Mutating a nanobody against an MBL fold metallo-hydrolase

The target was an MBL fold metallo-hydrolase from Actinomycetota, possibly a single domain of the full protein. The site was a surface of strands with neighbouring loops and helices, mixing hydrophobic and acidic side chains. Nothing was measured: all structures were computed, and every effect on binding was a prediction drawn from them.

Target sequence: MPDPDRRKRFEEMRNNNLFPAPRPTRRVEDAEVVTLARREWVSMHTPGHTADHLCLFDPAEGVLLSGDHVLPTITPHISGIGTAEDPLAEFFASLDRMTELEGVTIVLPAHGHPFTDVAGRAKAIRRHHEERLDKLRDASREIGGFATVGELSKHLFSPRSWGPMADSETYAHLEHLRLLGGAERRSEDGKLLYEVG

Starting nanobody: DVQLVESGGGLVQPGGSLRLSCAASGDITSFNYIGWYRQAPGKQRELVATIRRGGRTNYADSVKGRFTISRDNAKNTVYLQMNSLRPEDTAVYYCNAFRRRGSFKISNYWGQGTLVTVSS

Modelled complex:
């Protein structure tokens, strides 16, 4: 549980809009260390939620600005619509690297409350997505053949969540499996179909 | 393992000067930056001055024009020249450095601190 005085200071930082994910630029990448809000921040590229996502880490005080990479209670959306070929693979690699980061004393996410166990939360988020991959394997086995992204999406998400965002995330998971050799893709009448397995 | 050892603190009158030293047990050119923080009684630790690997310096607004950070790579030592000292500069001064060995492999080092007291 974070120290209340540190939590109060970090709520003030968030209220002052010190949490916006920085856009990657050549100057940020070249410097590796950025001065913001009277702190020296190390930039860390964490693609997945977006291809350009950056975390900022202050090694002196152990403060991590995690943006939308690691959230305390919810899982970031991984869209299959974008420029990355396998955004889920990028996200997994970013989560795994986050578990190697030492010296974190507090994490300030873009959404939700501050927290401290970044490695544990990264592992939980990764496990959540691995469970979704298993659900796609099970769903495909139950169907016994090729199915559309929309059909498979209904096995991953509750009815309240059905729609384009759920379909986009399902597509990202199916493409991840296909690129690893664990699914086949076909096209019929303008629709993509998958068989996982 | 790297050690940082501060020296040069002491008691000085307002308007006086001190030079702090931070001697590193290893090659200081390997650090992404080295710098000075200070912590006054009852206050949060704050950044004072840093010098990056390429030589770029940065200063807190409260010390600009009065403090100068520099380094001597041959001696593996970073200096903080403090001029025109004020009572509000009274604090324990800490040397800090970090080294990035990979995207998420960061080693951070602190010295033990040296006390600077500015009092008449």
């Amino acid at each position: 549980m974070p120290d209340p005085d540190r939590r109060k200071r970090f709520e003030e930082m968030r209220n002052n809009n010190l949490f916006p994910a920085p856009r990657p630029t050549r100057r940020v990448e070249d410097a590796e260390v950025v001065t913001l809000a009277r702190r020296e921040w190390v930039s860390m590229h964490t693609p997945g939620h977006t291809a350009d996502h950056l975390c900022l880490f202050d090694p002196a005080e152990g403060v991590l600005l995690s943006g939308d990479h690691v959230l305390p209670t919810i899982t970031p959306h991984i869209s299959g619509i974008g420029t990355a070929e396998d955004p889920l693979a990028e996200f997994f690699a970013s989560l795994d690297r986050m578990t190697e980061l030492e010296g974190v004393t507090i994490v300030l996410p873009a959404h939700g409350h501050p927290f401290t166990d970044v490695a544990g939360r990264a592992k939980a988020i990764r496990r959540h997505h691995e469970e979704r991959l298993d659900k796609l394997r099970d769903a495909s086995r139950e169907i016994g053949g090729f199915a559309t992204v929309g059909e498979l999406s209904k096995h991953l998400f509750s009815p309240r969540s059905w729609g384009p965002m759920a379909d986009s995330e399902t597509y990202a998971h199916l493409e991840h499996l296909r690129l690893l050799g664990g699914a086949e893709r076909r096209s019929e009448d303008g629709k993509l179909l998958y068989e996982v397995g | 393992d790297v050690q940082l050892v501060e020296s040069g603190g002491g008691l000085v009158q307002p308007g006086g000067s001190l030079r702090l030293s931070c001697a590193a047990s290893g090659d200081i050119t390997s650090f992404n930056y080295i710098g000075w923080y200070r912590q006054a009684p009852g206050k949060q630790r704050e950044l004072v001055a840093t010098i990056r690997r390429g030589g770029r310096t940065n200063y807190a607004d409260s010390v600009k024009g009065r403090f100068t950070i520099s380094r001597d790579n041959a001696k593996n030592t970073v200096y903080l020249q403090m001029n025109s000292l004020r009572p509000e500069d009274t604090a324990v001064y800490y040397c800090n450095a970090f080294r990035r060995r990979g995207s998420f492999k960061i080693s951070n080092y602190w010295g033990q601190g040296t006390l600077v007291t500015v009092s008449s």

Numbering ran sequentially along each chain, not by an antibody scheme. Each mutant was made from, and compared with, the parent sequence, meaning the best design up to that point.

The first mutant changed tyrosine 33 to leucine in CDR1, where the ring lay against target Glu40. Predicted binding was stronger, and this became the parent sequence. Leucine kept the contact, while binder Thr50 gained a hydrogen bond to Glu40, Leu47 packed against it, and Asn96 reached target Ala60. The smaller side chain probably let its neighbours settle closer.

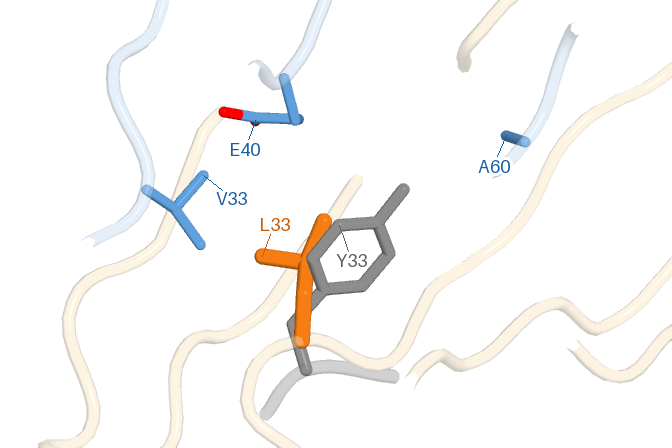
Tyrosine 33 to leucine near target Val33, Glu40 and Ala60, with the old side chain gray, the new one orange and target residues blue. Here and below, any dashes link polar atoms that lie close in one sampled model; the text goes by what most predictions agree on, which may be fewer bonds.

The second mutant combined arginine 52 to lysine in CDR2 with arginine 100 to tyrosine in CDR3. Arg52 had hydrogen-bonded to target Thr35 and the Val33 backbone and formed a salt bridge with Glu40; Arg100 had touched Val42 and bonded to the Ser43 backbone. Predicted binding was essentially unchanged, so the parent stayed. Lysine lost the salt bridge, and tyrosine gave up its position's hydrogen bond while packing on target Ala31, Val42 and Met44. Added packing may have offset the polar losses.

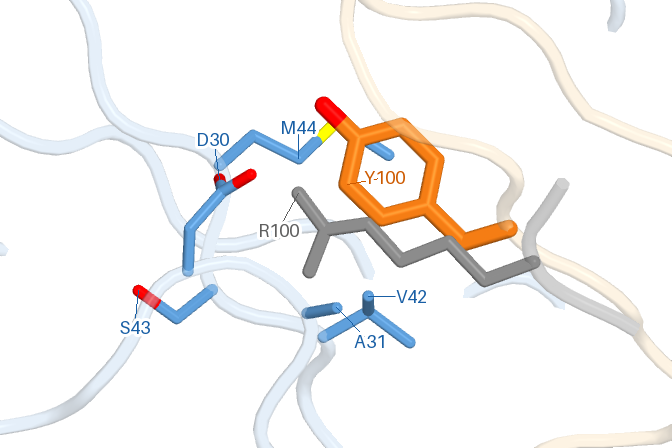
Arginine 100 to tyrosine beside target Ala31, Val42, Ser43 and Met44.

Next came asparagine 58 to arginine in CDR2, with arginine 100 to leucine. Asn58 had hydrogen-bonded to target Glu40, and Arg100 to the Ser43 backbone. The pair weakened predicted binding. Arg58 made a salt bridge with Glu40, but binder Thr50 lost its bond there, and Leu100 only packed on target Ala31 and Val42. The new charge pair apparently did not repay the lost hydrogen bonds.

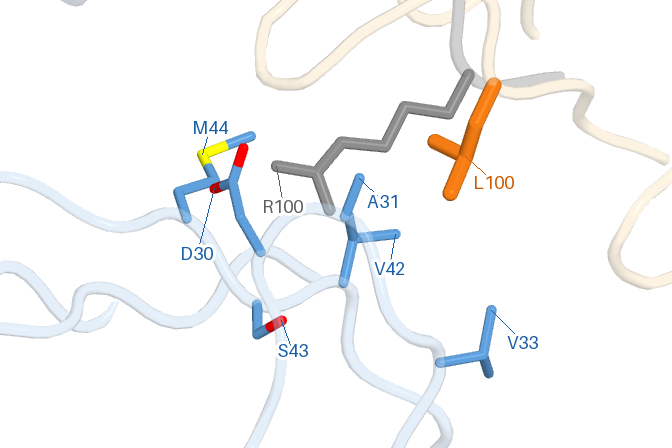
Arginine 100 to leucine near target Ala31, Val42 and Ser43.

Asparagine 58 to glutamine was tried with serine 103 to isoleucine, replacing a partner of target Glu40 and a CDR3 residue that grazed target Met44. Predicted binding was much weaker. The nanobody adopted another pose, with Gln58 at target Val33 and Ile103 on Thr46. Either larger side chain might have fitted the original arrangement poorly.

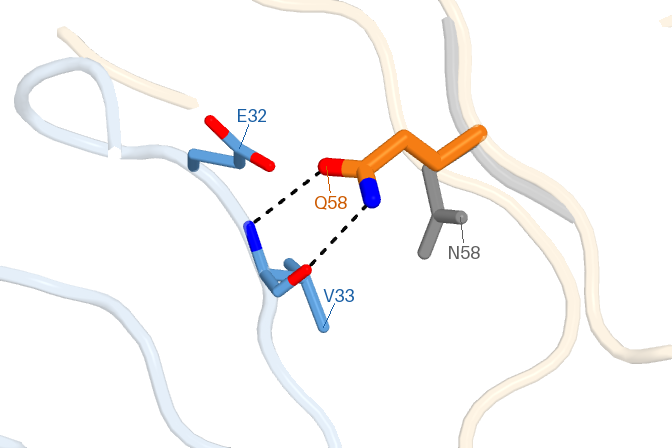
Asparagine 58 to glutamine near target Glu32 and Val33, with the old binder laid onto the new pose.

Another mutant paired arginine 52 to tyrosine with phenylalanine 104 to leucine. Arg52 had bonded to target Val33, Thr35 and Glu40, while Phe104 in CDR3 sat among target Met44, Thr46, Arg97 and Met98. Binding was predicted to be far weaker. No reliable complex emerged, leaving no contacts to interpret and neither mutation singled out.

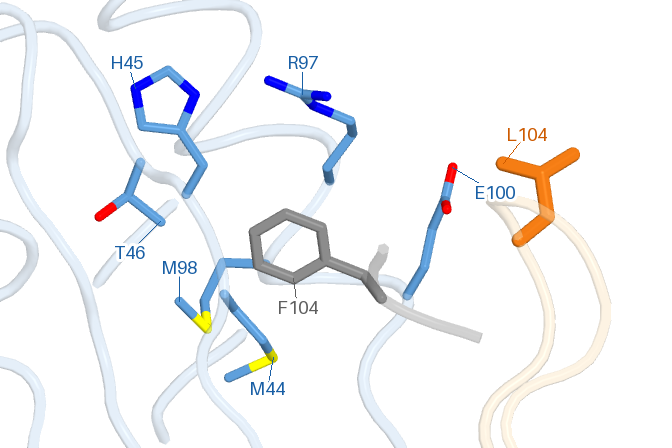
Phenylalanine 104 to leucine, laid onto the earlier pose, near target Met44, Thr46, Arg97 and Met98.

Phenylalanine 104 to leucine was also combined with phenylalanine 98 to leucine. These CDR3 rings had covered separate patches, Phe104 around target Met44 and Phe98 on target Val33, Val42 and Pro59. Predicted binding fell sharply, and the placement was uncertain. Leucine is hydrophobic too, but may have been too small to fill one or both patches.

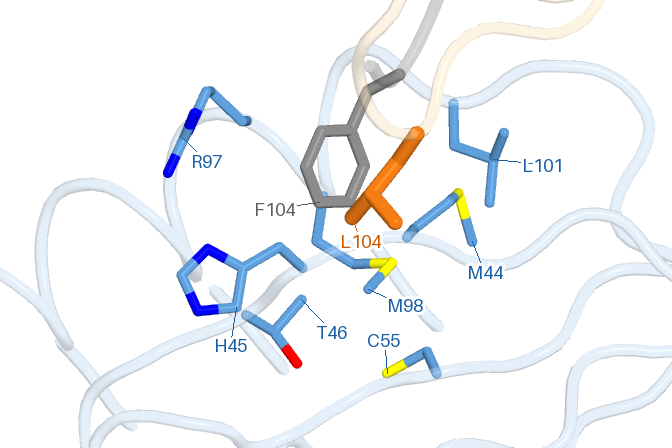
Phenylalanine 104 to leucine, laid onto the earlier pose, near target Met44, Thr46, Met98 and Leu101.

Arginine 52 to asparagine and arginine 100 to methionine replaced the residues bonding to target Glu40 and the Ser43 backbone, respectively. The result was much weaker predicted binding, without a dependable pose. Removing both positive charges beside an acidic surface was a possible cause.

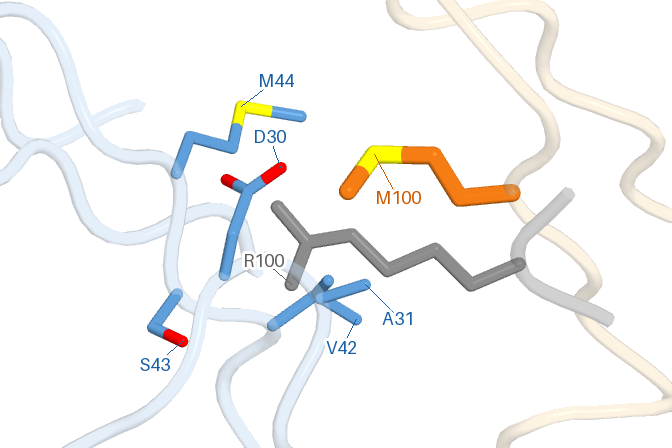
Arginine 100 to methionine near target Asp30, Val42, Ser43 and Met44.

Arginine 52 to histidine was then paired with phenylalanine 104 to proline, altering the contacts around target Glu40 and Met44. Predicted binding was far weaker, and the nanobody could not be placed with confidence. Proline removes the aromatic ring and constrains the backbone, so it may have distorted CDR3, though histidine could also have contributed.

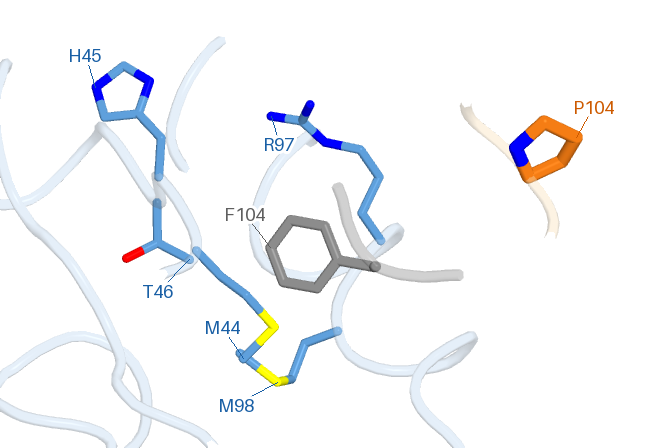
Phenylalanine 104 to proline, laid onto the earlier pose, near target Met44, Thr46, Arg97 and Met98.

The ninth mutant carried serine 103 to glycine and isoleucine 106 to asparagine, both in CDR3. Ser103 had only brushed target Met44, whereas Ile106 packed on target Val42, Phe57 and Pro59. Predicted binding strengthened, and both mutations entered the parent sequence. Asn106 hydrogen-bonded to the target Glu102 backbone, binder Phe98 picked up Phe57, and binder Arg100 formed a salt bridge with target Asp30, although binder Arg45 lost its bridge to target Glu61. Glycine made little contact but may have let the loop reseat itself; the two contributions were not separated.

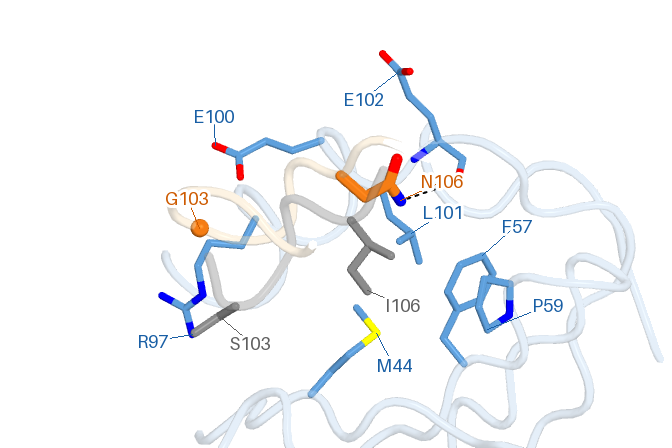
Serine 103 to glycine and isoleucine 106 to asparagine near target Met44, Phe57, Pro59 and Glu102.

Leucine 33 to tryptophan came with asparagine 58 to tyrosine. Leu33 had rested on target Val33 and Glu40, and Asn58 had bonded to Glu40. This mutant's predicted binding was much weaker. Tryptophan spread onto target Val42 and Pro59, but Tyr58 left Glu40 for Thr35, and binder Phe98 and Asn106 lost their holds on target Phe57 and Glu102. The added bulk seemed to displace useful contacts.

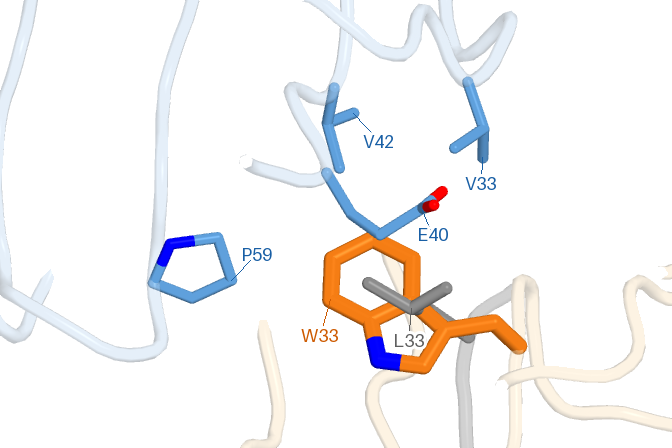
Leucine 33 to tryptophan against target Val33, Glu40, Val42 and Pro59.

Serine 30 to lysine in CDR1 was tested with arginine 52 to valine. Ser30 had no lasting target contact, while Arg52 bonded to target Val33, Thr35 and Glu40. Stronger predicted binding made this the new parent sequence. Valine packed on Val33, and binder Arg56 took over the hydrogen bonds and salt bridge, suggesting that the small side chain made room for another arginine to do the job. Lys30 formed no steady contact, so its share was unclear.

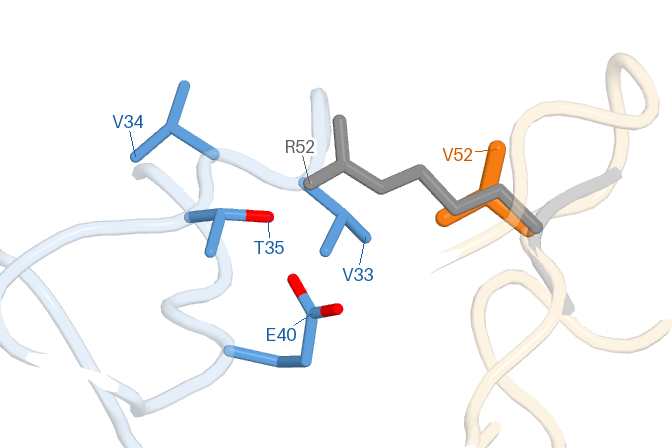
Arginine 52 to valine near target Val33, Thr35 and Glu40.

Phenylalanine 98 to isoleucine was combined with asparagine 108 to alanine in CDR3. The ring had covered target Val42, Phe57 and Pro59, and Asn108 had bonded to the Pro59 backbone. Predicted binding dropped steeply, with no trustworthy pose. Losing both the broad ring and the hydrogen-bonding amide plausibly loosened the grip around Pro59.

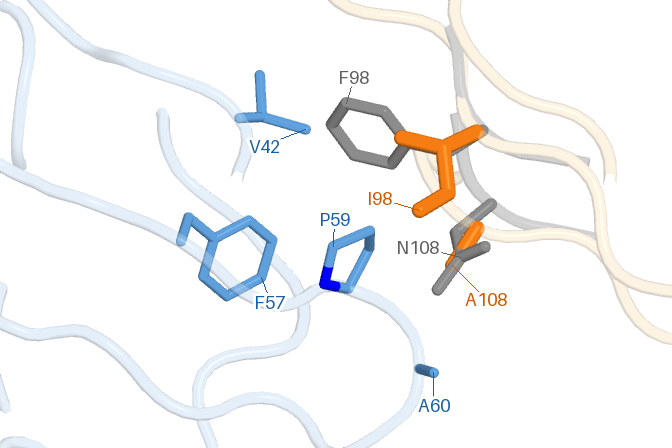
Phenylalanine 98 to isoleucine and asparagine 108 to alanine, laid onto the earlier pose, near target Val42, Phe57 and Pro59.

Threonine 50 to tyrosine, made alone, changed a CDR2 residue that packed on and hydrogen-bonded to target Glu40. Predicted binding became much weaker. Tyrosine kept both interactions and added a bond to target Thr35, so the contacts did not explain the loss. Crowding by the ring was one possibility.

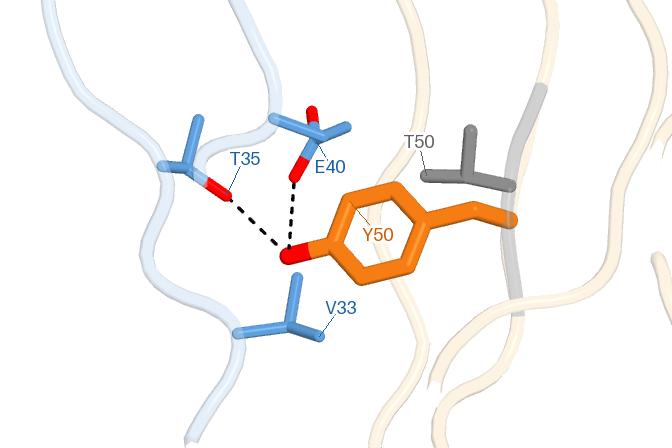
Threonine 50 to tyrosine near target Val33, Thr35 and Glu40.

Phenylalanine 98 to leucine was next paired with phenylalanine 104 to methionine. Phe98 had lain on target Val42, Phe57 and Pro59; Phe104 had occupied the Met44 patch and made a backbone hydrogen bond to target Glu100. Far weaker binding was predicted, and the pose was unresolved. Aliphatic side chains again seemed poor substitutes for this pair of rings.

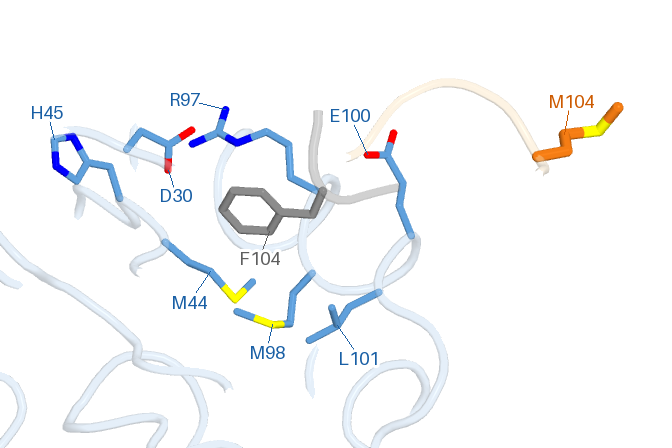
Phenylalanine 104 to methionine, laid onto the earlier pose, near target Met44, Arg97, Met98 and Glu100.

Arginine 56 to histidine in CDR2 was combined with arginine 100 to tyrosine. Arg56 had bonded to target Val33, Thr35 and Glu40, and Arg100 to target Asp30 and Ser43. Predicted binding was much weaker. His56 made no stable contact, Tyr100 traded polar bonds for packing on target Ala31, Val42 and Met44, and CDR3 lost contacts with target Glu100. Because Tyr100 had been tolerated earlier, losing Arg56 was the likelier cause, though the parent had changed since.

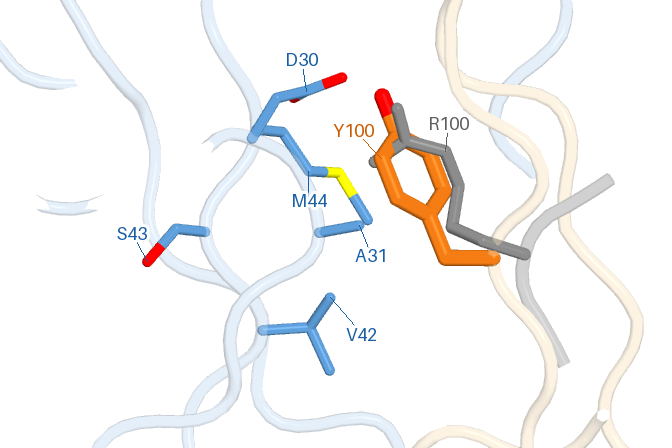
Arginine 100 to tyrosine near target Asp30, Ala31, Val42, Ser43 and Met44.

The best design was the eleventh mutant, carrying Lys30, Leu33, Val52, Gly103 and Asn106. Its modelled interface was confident, and its predicted binding was far stronger than that of the starting nanobody.

Final sequence: DVQLVESGGGLVQPGGSLRLSCAASGDITKFNLIGWYRQAPGKQRELVATIVRGGRTNYADSVKGRFTISRDNAKNTVYLQMNSLRPEDTAVYYCNAFRRRGGFKNSNYWGQGTLVTVSS

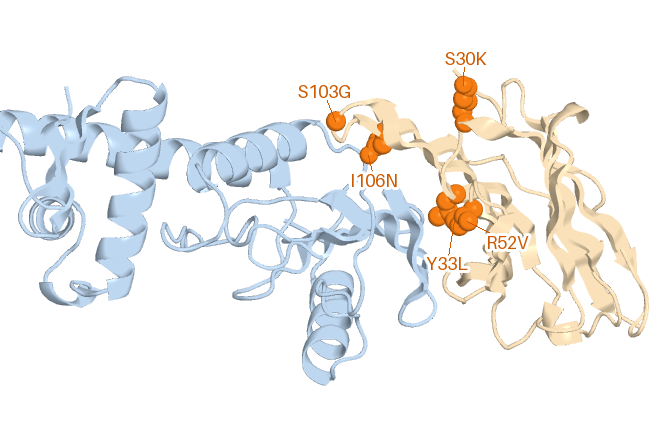
The final complex, with the target pale blue, the binder pale orange and side chains that differ from the start as orange spheres.

Overall, the predictions favored a compact polar cluster around target Glu40: binder Thr50 and Asn58 for hydrogen bonds, and an arginine reaching Glu40, Thr35 and the Val33 backbone, best supplied from position 56. Modest hydrophobic side chains suited binder positions 33 and 52. In CDR3 they favored Phe98 over target Val42, Phe57 and Pro59, Phe104 in the patch around target Met44, and Arg100 toward target Asp30 and Ser43, with glycine at 103 and asparagines at 106 and 108, the latter pair bonding to target backbone. They argued against larger side chains at binder positions 33, 50 and 58, against replacing either phenylalanine, and against removing the positive partner of Glu40 without a substitute. Except at positions 33 and 50, these preferences rested on paired mutations, so individual contributions remained inferred.